# Mutating a nanobody against a putative anti-sigma-factor antagonist

The target was a putative anti-sigma-factor antagonist from Alphaproteobacteria: MSITLSVQSAGNVATVVVRGALTSDTQTAFKQQVEPVLSNPSVSKIKLDFSGLQSIEAASSGMLMFLSATAKSKNKSLGVSNANQQVLAVMHKANLGKVLEIA

The starting binder was a nanobody: QVQLVESGGGLVQAGGSLRLSCVVSGSISSTYVVGWYRQAPGKQRELVAAITSAGLIDYVDSVKGRFTISKDNAKKTVYLQMNSLKPEDTADYFCNLLAQGEIIFEVWGQGTQVTVSS

Structure prediction before any mutation:
């Protein structure tokens, strides 16, 4: 089981394409791959593209809350797009729409 | 070095209450999330409640209305007030910190056992 991130930049917007599953086993790899984008001073808008994300464990809701708080502290916006129905259900049940733009 | 120490677990009858504490030692940045997680025997660890440094709070549906997460910044402590406890709340409860340092880091506490008898 794995998770991989591909970062595509256009100006101040970084689109992060996420593939695999976000679980307790993949969360460390996810953190490590997202860190450079959060720390990049040229980036002001981060779009997490979940089109390749097959599943998310409910326990990973804290990680998404953390990423939202971190982005806000660095004056960056953070949003999610293209999540499948199962991933959307987890995100809505954890009320992540109040901290993330979900499209 | 950041450490988390949980306390407040124990044996309680169904319908009772417990208050868990998670004391954060060491220096952390202004951006963090503290979560309470639980793990029953043979089950995966699951989030119960989380609170951000800015005070944003979230709960899983199964504990809404019964559990309350809060923090005391002066004491560097995060609390989980657990009311109307049920046998299915029986688990090891763990405190977790995600924080922005030079890099993102994560710390787990050692856990505190909660047992709810019928």
């Amino acid at each position: 089981m794995s998770i991989t991130l591909s970062v595509q930049s256009a100006g101040n917007v970084a689109t992060v394409v996420v593939r695999g599953a976000l679980t307790s086993d993949t969360q460390t790899a996810f953190k490590q791959q997202v860190e450079p984008v959060l720390s990049n001073p040229s980036v002001s808008k981060i779009k997490l593209d979940f089109s390749g994300l097959q599943s998310i464990e409910a326990a990973s809701s804290g990680m998404l809350m953390f990423l939202s708080a971190t982005a806000k502290s660095k004056n960056k916006s953070l949003g999610v797009s293209n999540a499948n129905q199962q991933v959307l259900a987890v995100m809505h049940k954890a009320n992540l729409g109040k901290v993330l733009e979900i499209a | 070095q950041v450490q988390l120490v949980e306390s407040g677990g124990g044996l309680v009858q169904a319908g009772g209450s417990l208050r868990l504490s998670c004391v954060v030692s060491g220096s952390i940045s202004s951006t963090y999330v503290v979560g309470w997680y639980r793990q029953a025997p043979g089950k995966q660890r699951e989030l119960v409640a989380a609170i951000t440094s800015a005070g944003l709070i979230d709960y899983v549906d199964s504990v809404k209305g019964r559990f309350t997460i809060s923090k005391d910044n002066a004491k560097k402590t995060v609390y989980l007030q657990m009311n109307s406890l049920k046998p299915e709340d029986t688990a090891d409860y763990f405190c977790n910190l995600l924080a922005q340092g030079e890099i993102i880091f994560e710390v787990w506490g050692q856990g505190t056992q909660v047992t709810v008898s019928s």

Residues were numbered sequentially along each chain, not by an antibody scheme. Every verdict on binding came from a predicted interface, so structures and outcomes alike were computed, not measured.

The site was mostly helical. Target Met63, Met65, Phe66 and Val99 offered nonpolar surface, while target Lys31, Glu35 and Lys98 supplied charges. The binder met the site with all three complementarity-determining loops (CDRs) and part of its framework.

Step 1. Due to Leu56Phe and Tyr59Thr in CDR2, the predicted interaction was undermined. Binder Leu56 had rested against target Met65 and Val99, while binder Tyr59 had made no lasting contact. The variant could not be placed reliably, leaving the cause unclear, and the starting sequence remained the working design.

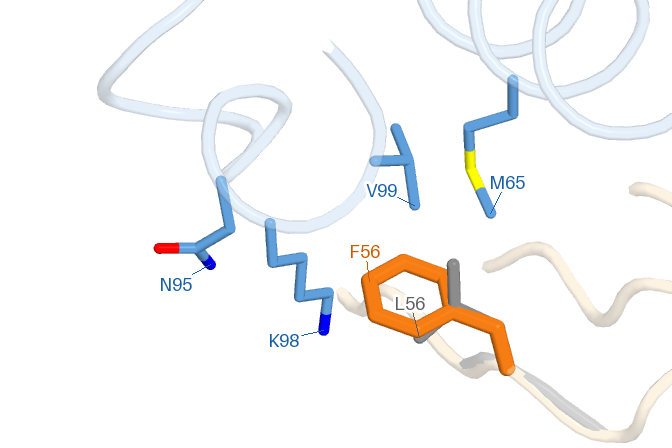
Leu56Phe, overlaid on the earlier pose, with the old side chain gray, the new one orange, and target Met65, Asn95, Lys98 and Val99 blue. Here and below, any dashes link polar atoms that lie close in one sampled model; the text follows the consensus of the predictions, so the two can differ.

Step 2. Following Asp58Ile in CDR2, the nanobody was predicted to bind far more strongly. Both side chains lay against target Met65, which binder Thr52 now reached too. Covering methionine with a hydrocarbon probably avoided the cost of stripping water from a charged group. The mutation was kept.

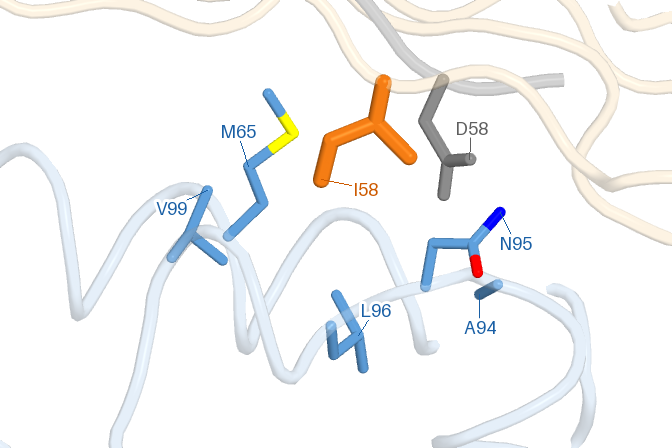
Asp58Ile beside target Met65, Ala94, Asn95, Leu96 and Val99.

Step 3. For predicted binding, Ile58Ser was very harmful. Serine still touched target Met65 and added a hydrogen bond to the backbone of target Ala94, but binder Thr52 lost its contact. The new bond apparently could not replace the larger nonpolar surface, so isoleucine stayed.

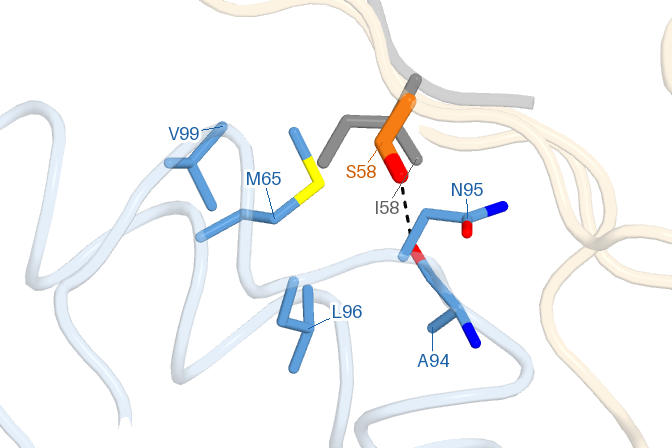
Ile58Ser beside target Met65, Ala94, Asn95, Leu96 and Val99.

Step 4. Computed binding for Ala99Val and Ile103Thr in CDR3 was essentially unaltered. Before and after, these positions only grazed target Phe66 and Glu35, respectively, which may explain their tolerance. A new hydrogen bond from binder Thr31 to target Ser73 brought no evident benefit, and the pair was set aside.

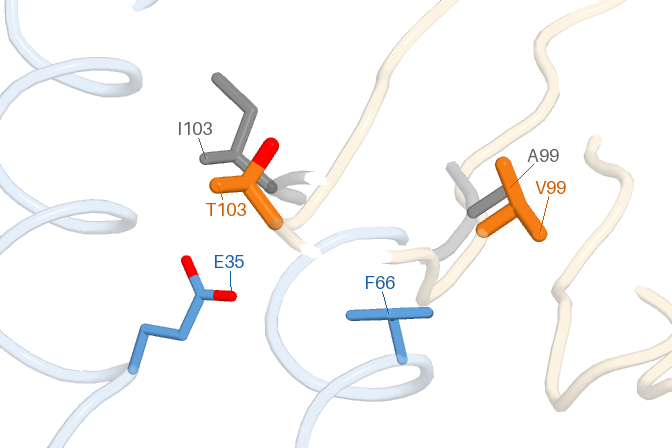
Ala99Val and Ile103Thr with target Glu35 and Phe66.

Step 5. Under Tyr32Arg in CDR1 and Tyr59Ile in CDR2, predicted affinity held steady. Binder position 32 still only brushed target Phe66, and binder position 59 bonded to target Asn95 through its backbone, which either residue could supply. The bond from binder Thr31 to target Ser73 appeared again. Neither mutation was kept.

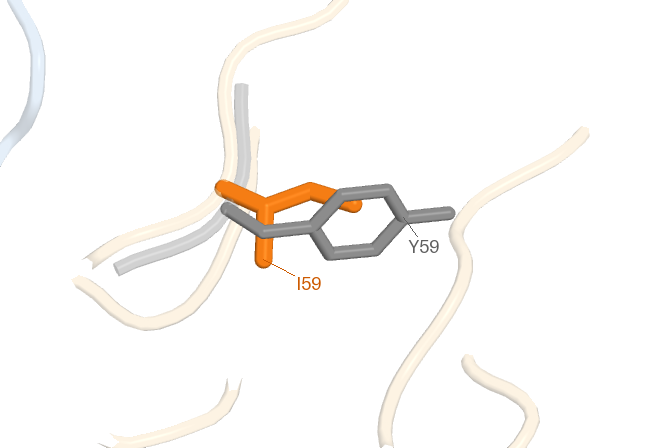
Tyr59Ile, with no target residue near enough to be drawn.

Step 6. What Ala50Leu and Leu56Thr did together was boost predicted binding. In CDR2, Leu50 reached target Gly62 as well as Met65, while Thr56 touched target Met65 in place of leucine's contact with target Val99. Binder Ile58 also gained target Asn95 and Leu96. Leucine may have filled the space that glycine leaves on a helix, although neither mutation was tested alone. Both entered the working design.

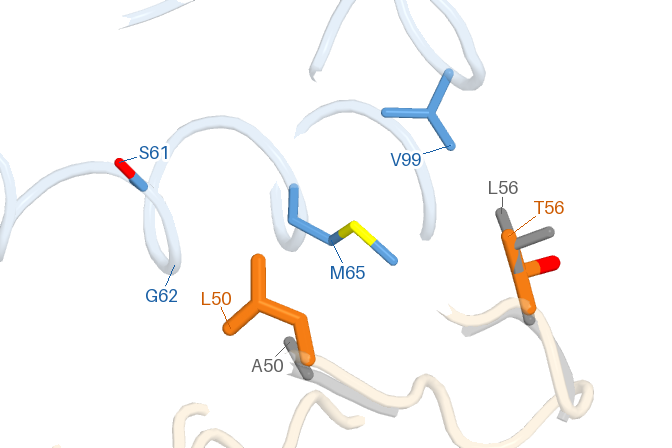
Ala50Leu and Leu56Thr with target Ser61, Gly62, Met65 and Val99.

Step 7. Due to Thr56Phe, the modelled interaction was weakened. The ring hardly reached target Met65, binder Ile57 lost its backbone hydrogen bond to target Lys98, and binder Lys64 came near that same positive charge. An aromatic ring was probably too bulky to leave the loop well seated, so threonine stayed.

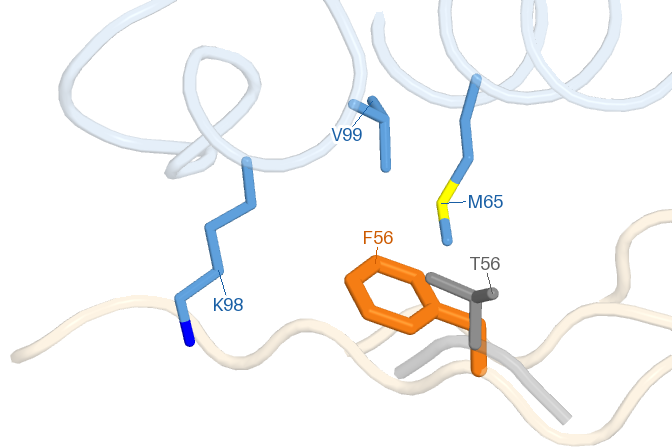
Thr56Phe near target Met65, Lys98 and Val99.

Step 8. Following Leu98Ile in CDR3, the nanobody was expected to bind more strongly. Isoleucine kept leucine's contacts with target Gly62, Met63 and Phe66, and binder framework Trp108 now met target Ala59. Branching closer to the backbone may have fitted this nonpolar patch more snugly. The mutation was carried forward.

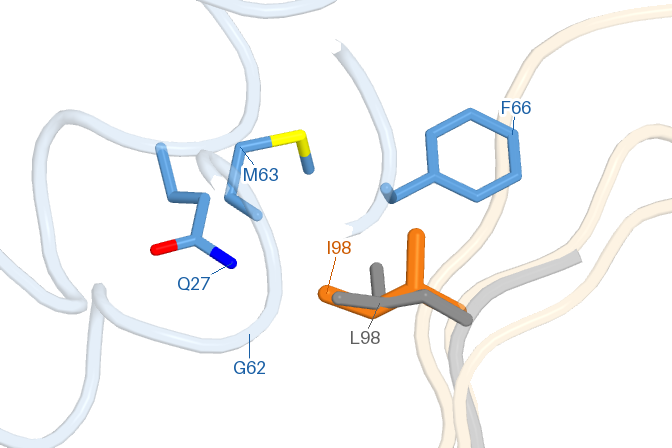
Leu98Ile with target Gln27, Gly62, Met63 and Phe66.

Step 9. For modelled binding, Ile104Leu in CDR3 was harmful. Leucine kept target Lys31 and Phe66 and gained target Met63, but gave up both packing and a backbone hydrogen bond with target Glu35. Binder Gln100 also lost its bond to that glutamate. Isoleucine's shape seemed to support this polar anchor, and it was retained.

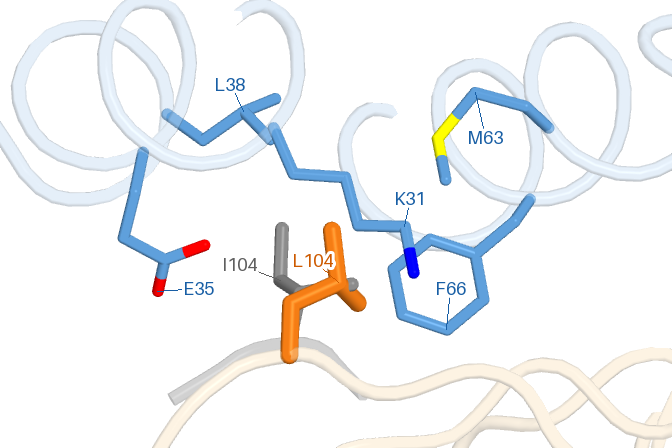
Ile104Leu among target Lys31, Glu35, Leu38, Met63 and Phe66.

Step 10. Computed binding for Ile104Val was weaker. Valine still met target Lys31 and Phe66, but the links from binder positions 100 and 104 to target Glu35 vanished again. The position apparently needed both isoleucine's length and its branching, so the mutation was dropped.

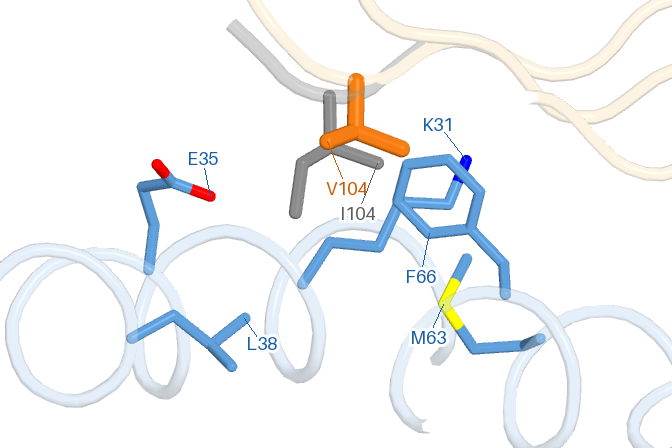
Ile104Val among target Lys31, Glu35, Leu38, Met63 and Phe66.

Step 11. Under Val33Ile in CDR1, predicted affinity went down sharply. Both residues sat against target Met65 and Phe66, and only the contact between binder Thr31 and target Ala69 disappeared. That hardly explained so large a drop, though the extra carbon may have crowded a tight space. Valine stayed.

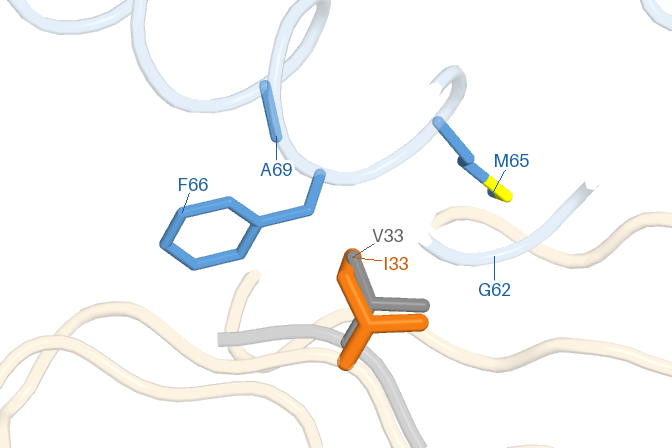
Val33Ile with target Gly62, Met65, Phe66 and Ala69.

Step 12. What Val33Lys did was greatly reduce predicted binding. No dependable model of the complex emerged, but a long, charged side chain would plausibly fit poorly where valine had met target Met65 and Phe66. The mutation was discarded.

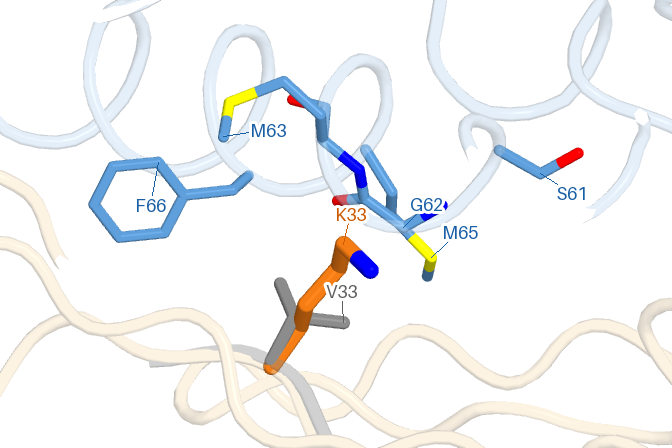
Val33Lys, overlaid on the earlier pose, with target Ser61, Gly62, Met63, Met65 and Phe66.

Step 13. Due to Leu50Trp and Tyr59Lys, the predicted interaction was severely undermined. Tryptophan added target Ala94 and Leu96 to leucine's contacts, and lysine preserved the backbone bond to target Asn95. However, binder framework Tyr37 lost its hydrogen bonds to the backbone of target Ala59 and Gly62, and binder Thr31 left target Ala69. The large ring may have wedged the surfaces apart. Neither mutation was kept.

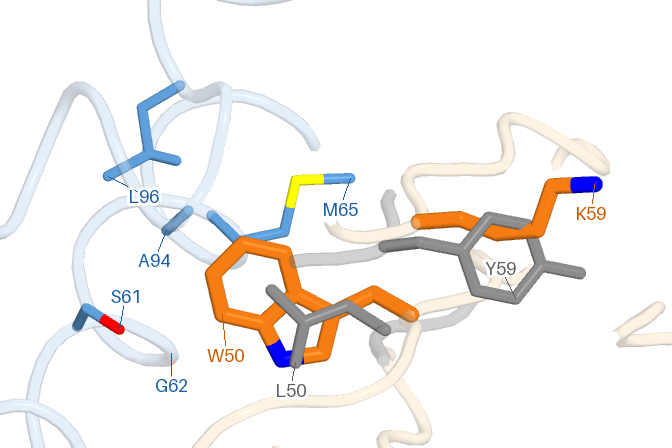
Leu50Trp and Tyr59Lys with target Ser61, Gly62, Met65, Ala94 and Leu96.

Step 14. Following Val33Ser, the nanobody was predicted to bind far more weakly. Its placement was too uncertain to assign contacts, but small, polar serine probably could not cover target Met65 and Phe66 as valine had. The working design was unchanged.

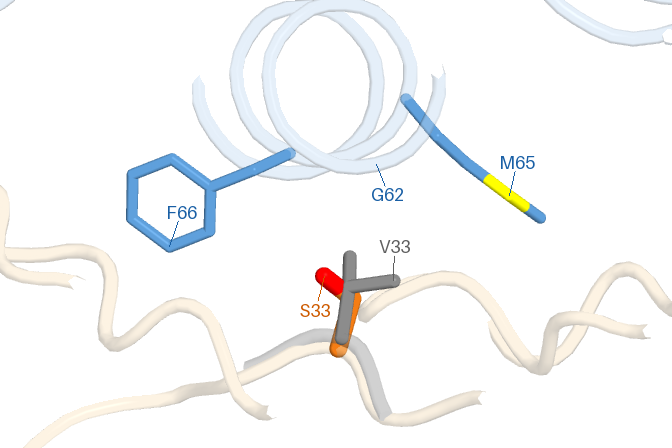
Val33Ser, overlaid on the earlier pose, with target Gly62, Met65 and Phe66.

Step 15. For predicted binding, Phe105Tyr in CDR3 was inconsequential. Either ring only skimmed target Lys31, so the added hydroxyl presumably had little to engage. The mutation was not carried forward.

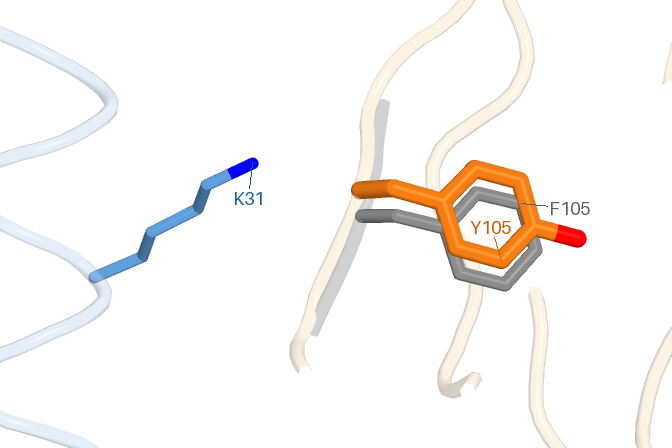
Phe105Tyr near target Lys31.

Step 16. Computed binding for Ile58Thr and Gln100Val was weaker. Threonine kept target Met65 and bonded to the backbone of target Ala94, but lost target Asn95, Leu96 and Val99. In CDR3, valine traded the hydrogen bond to target Glu35 for contact with target Phe66. Either exchange could have been responsible, and both mutations were dropped.

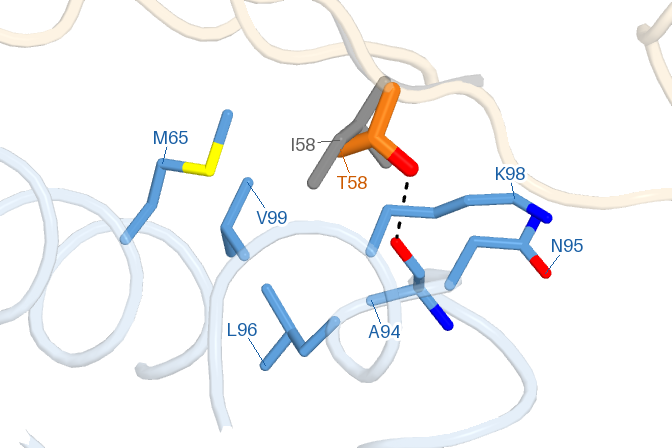
Ile58Thr with target Met65, Ala94, Asn95, Leu96, Lys98 and Val99.

Step 17. Under Leu50Pro and Ile57Arg in CDR2, predicted affinity fell steeply. Proline kept target Met65 but lost target Ser61 and Gly62, while binder position 57 lost its backbone bond to target Lys98, which binder Lys64 again approached. Binder Leu47 moved from target Ala94 to Ser61, binder Thr31 left target Ala69, and binder Tyr37 lost its bond to target Ala59. Proline may have distorted the backbone, or arginine may have repelled the target lysine. The pair was rejected.

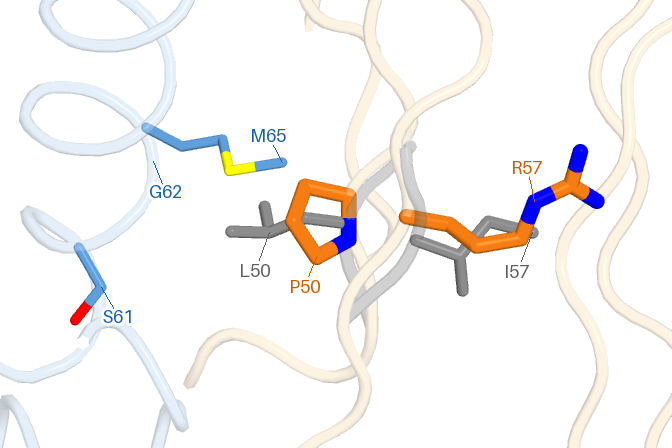
Leu50Pro and Ile57Arg with target Ser61, Gly62 and Met65.

The best design overall emerged from step 8, carried Ala50Leu, Leu56Thr, Asp58Ile and Leu98Ile, and was predicted to bind far more strongly than the start: QVQLVESGGGLVQAGGSLRLSCVVSGSISSTYVVGWYRQAPGKQRELVALITSAGTIIYVDSVKGRFTISKDNAKKTVYLQMNSLKPEDTADYFCNLIAQGEIIFEVWGQGTQVTVSS

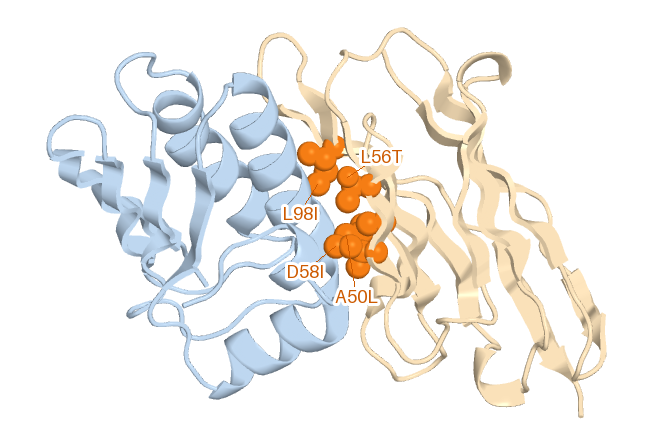
The final complex, with the target pale blue, the binder pale orange and the mutated side chains as orange spheres.

The predictions favored closely fitted aliphatic side chains around target Gly62, Met65 and Phe66. On the binder, that meant valine at 33, isoleucine at 58 and 98, and leucine at 50 paired with threonine at 56. They also favored preserving the surrounding hydrogen bonds: binder Tyr37 to the target backbone, binder Gln100 and the Ile104 backbone to target Glu35, and the binder Ile57 backbone to target Lys98.

The predictions disfavored small polar or acidic residues at binder position 58, phenylalanine at 56, and every replacement tried at 33 and 104, however conservative. Tryptophan and proline at 50 also fared poorly, though each came with another mutation. Changes at lightly touching positions made little difference, and new contacts did not pay when established hydrogen bonds or nonpolar packing were sacrificed with no fitting replacement.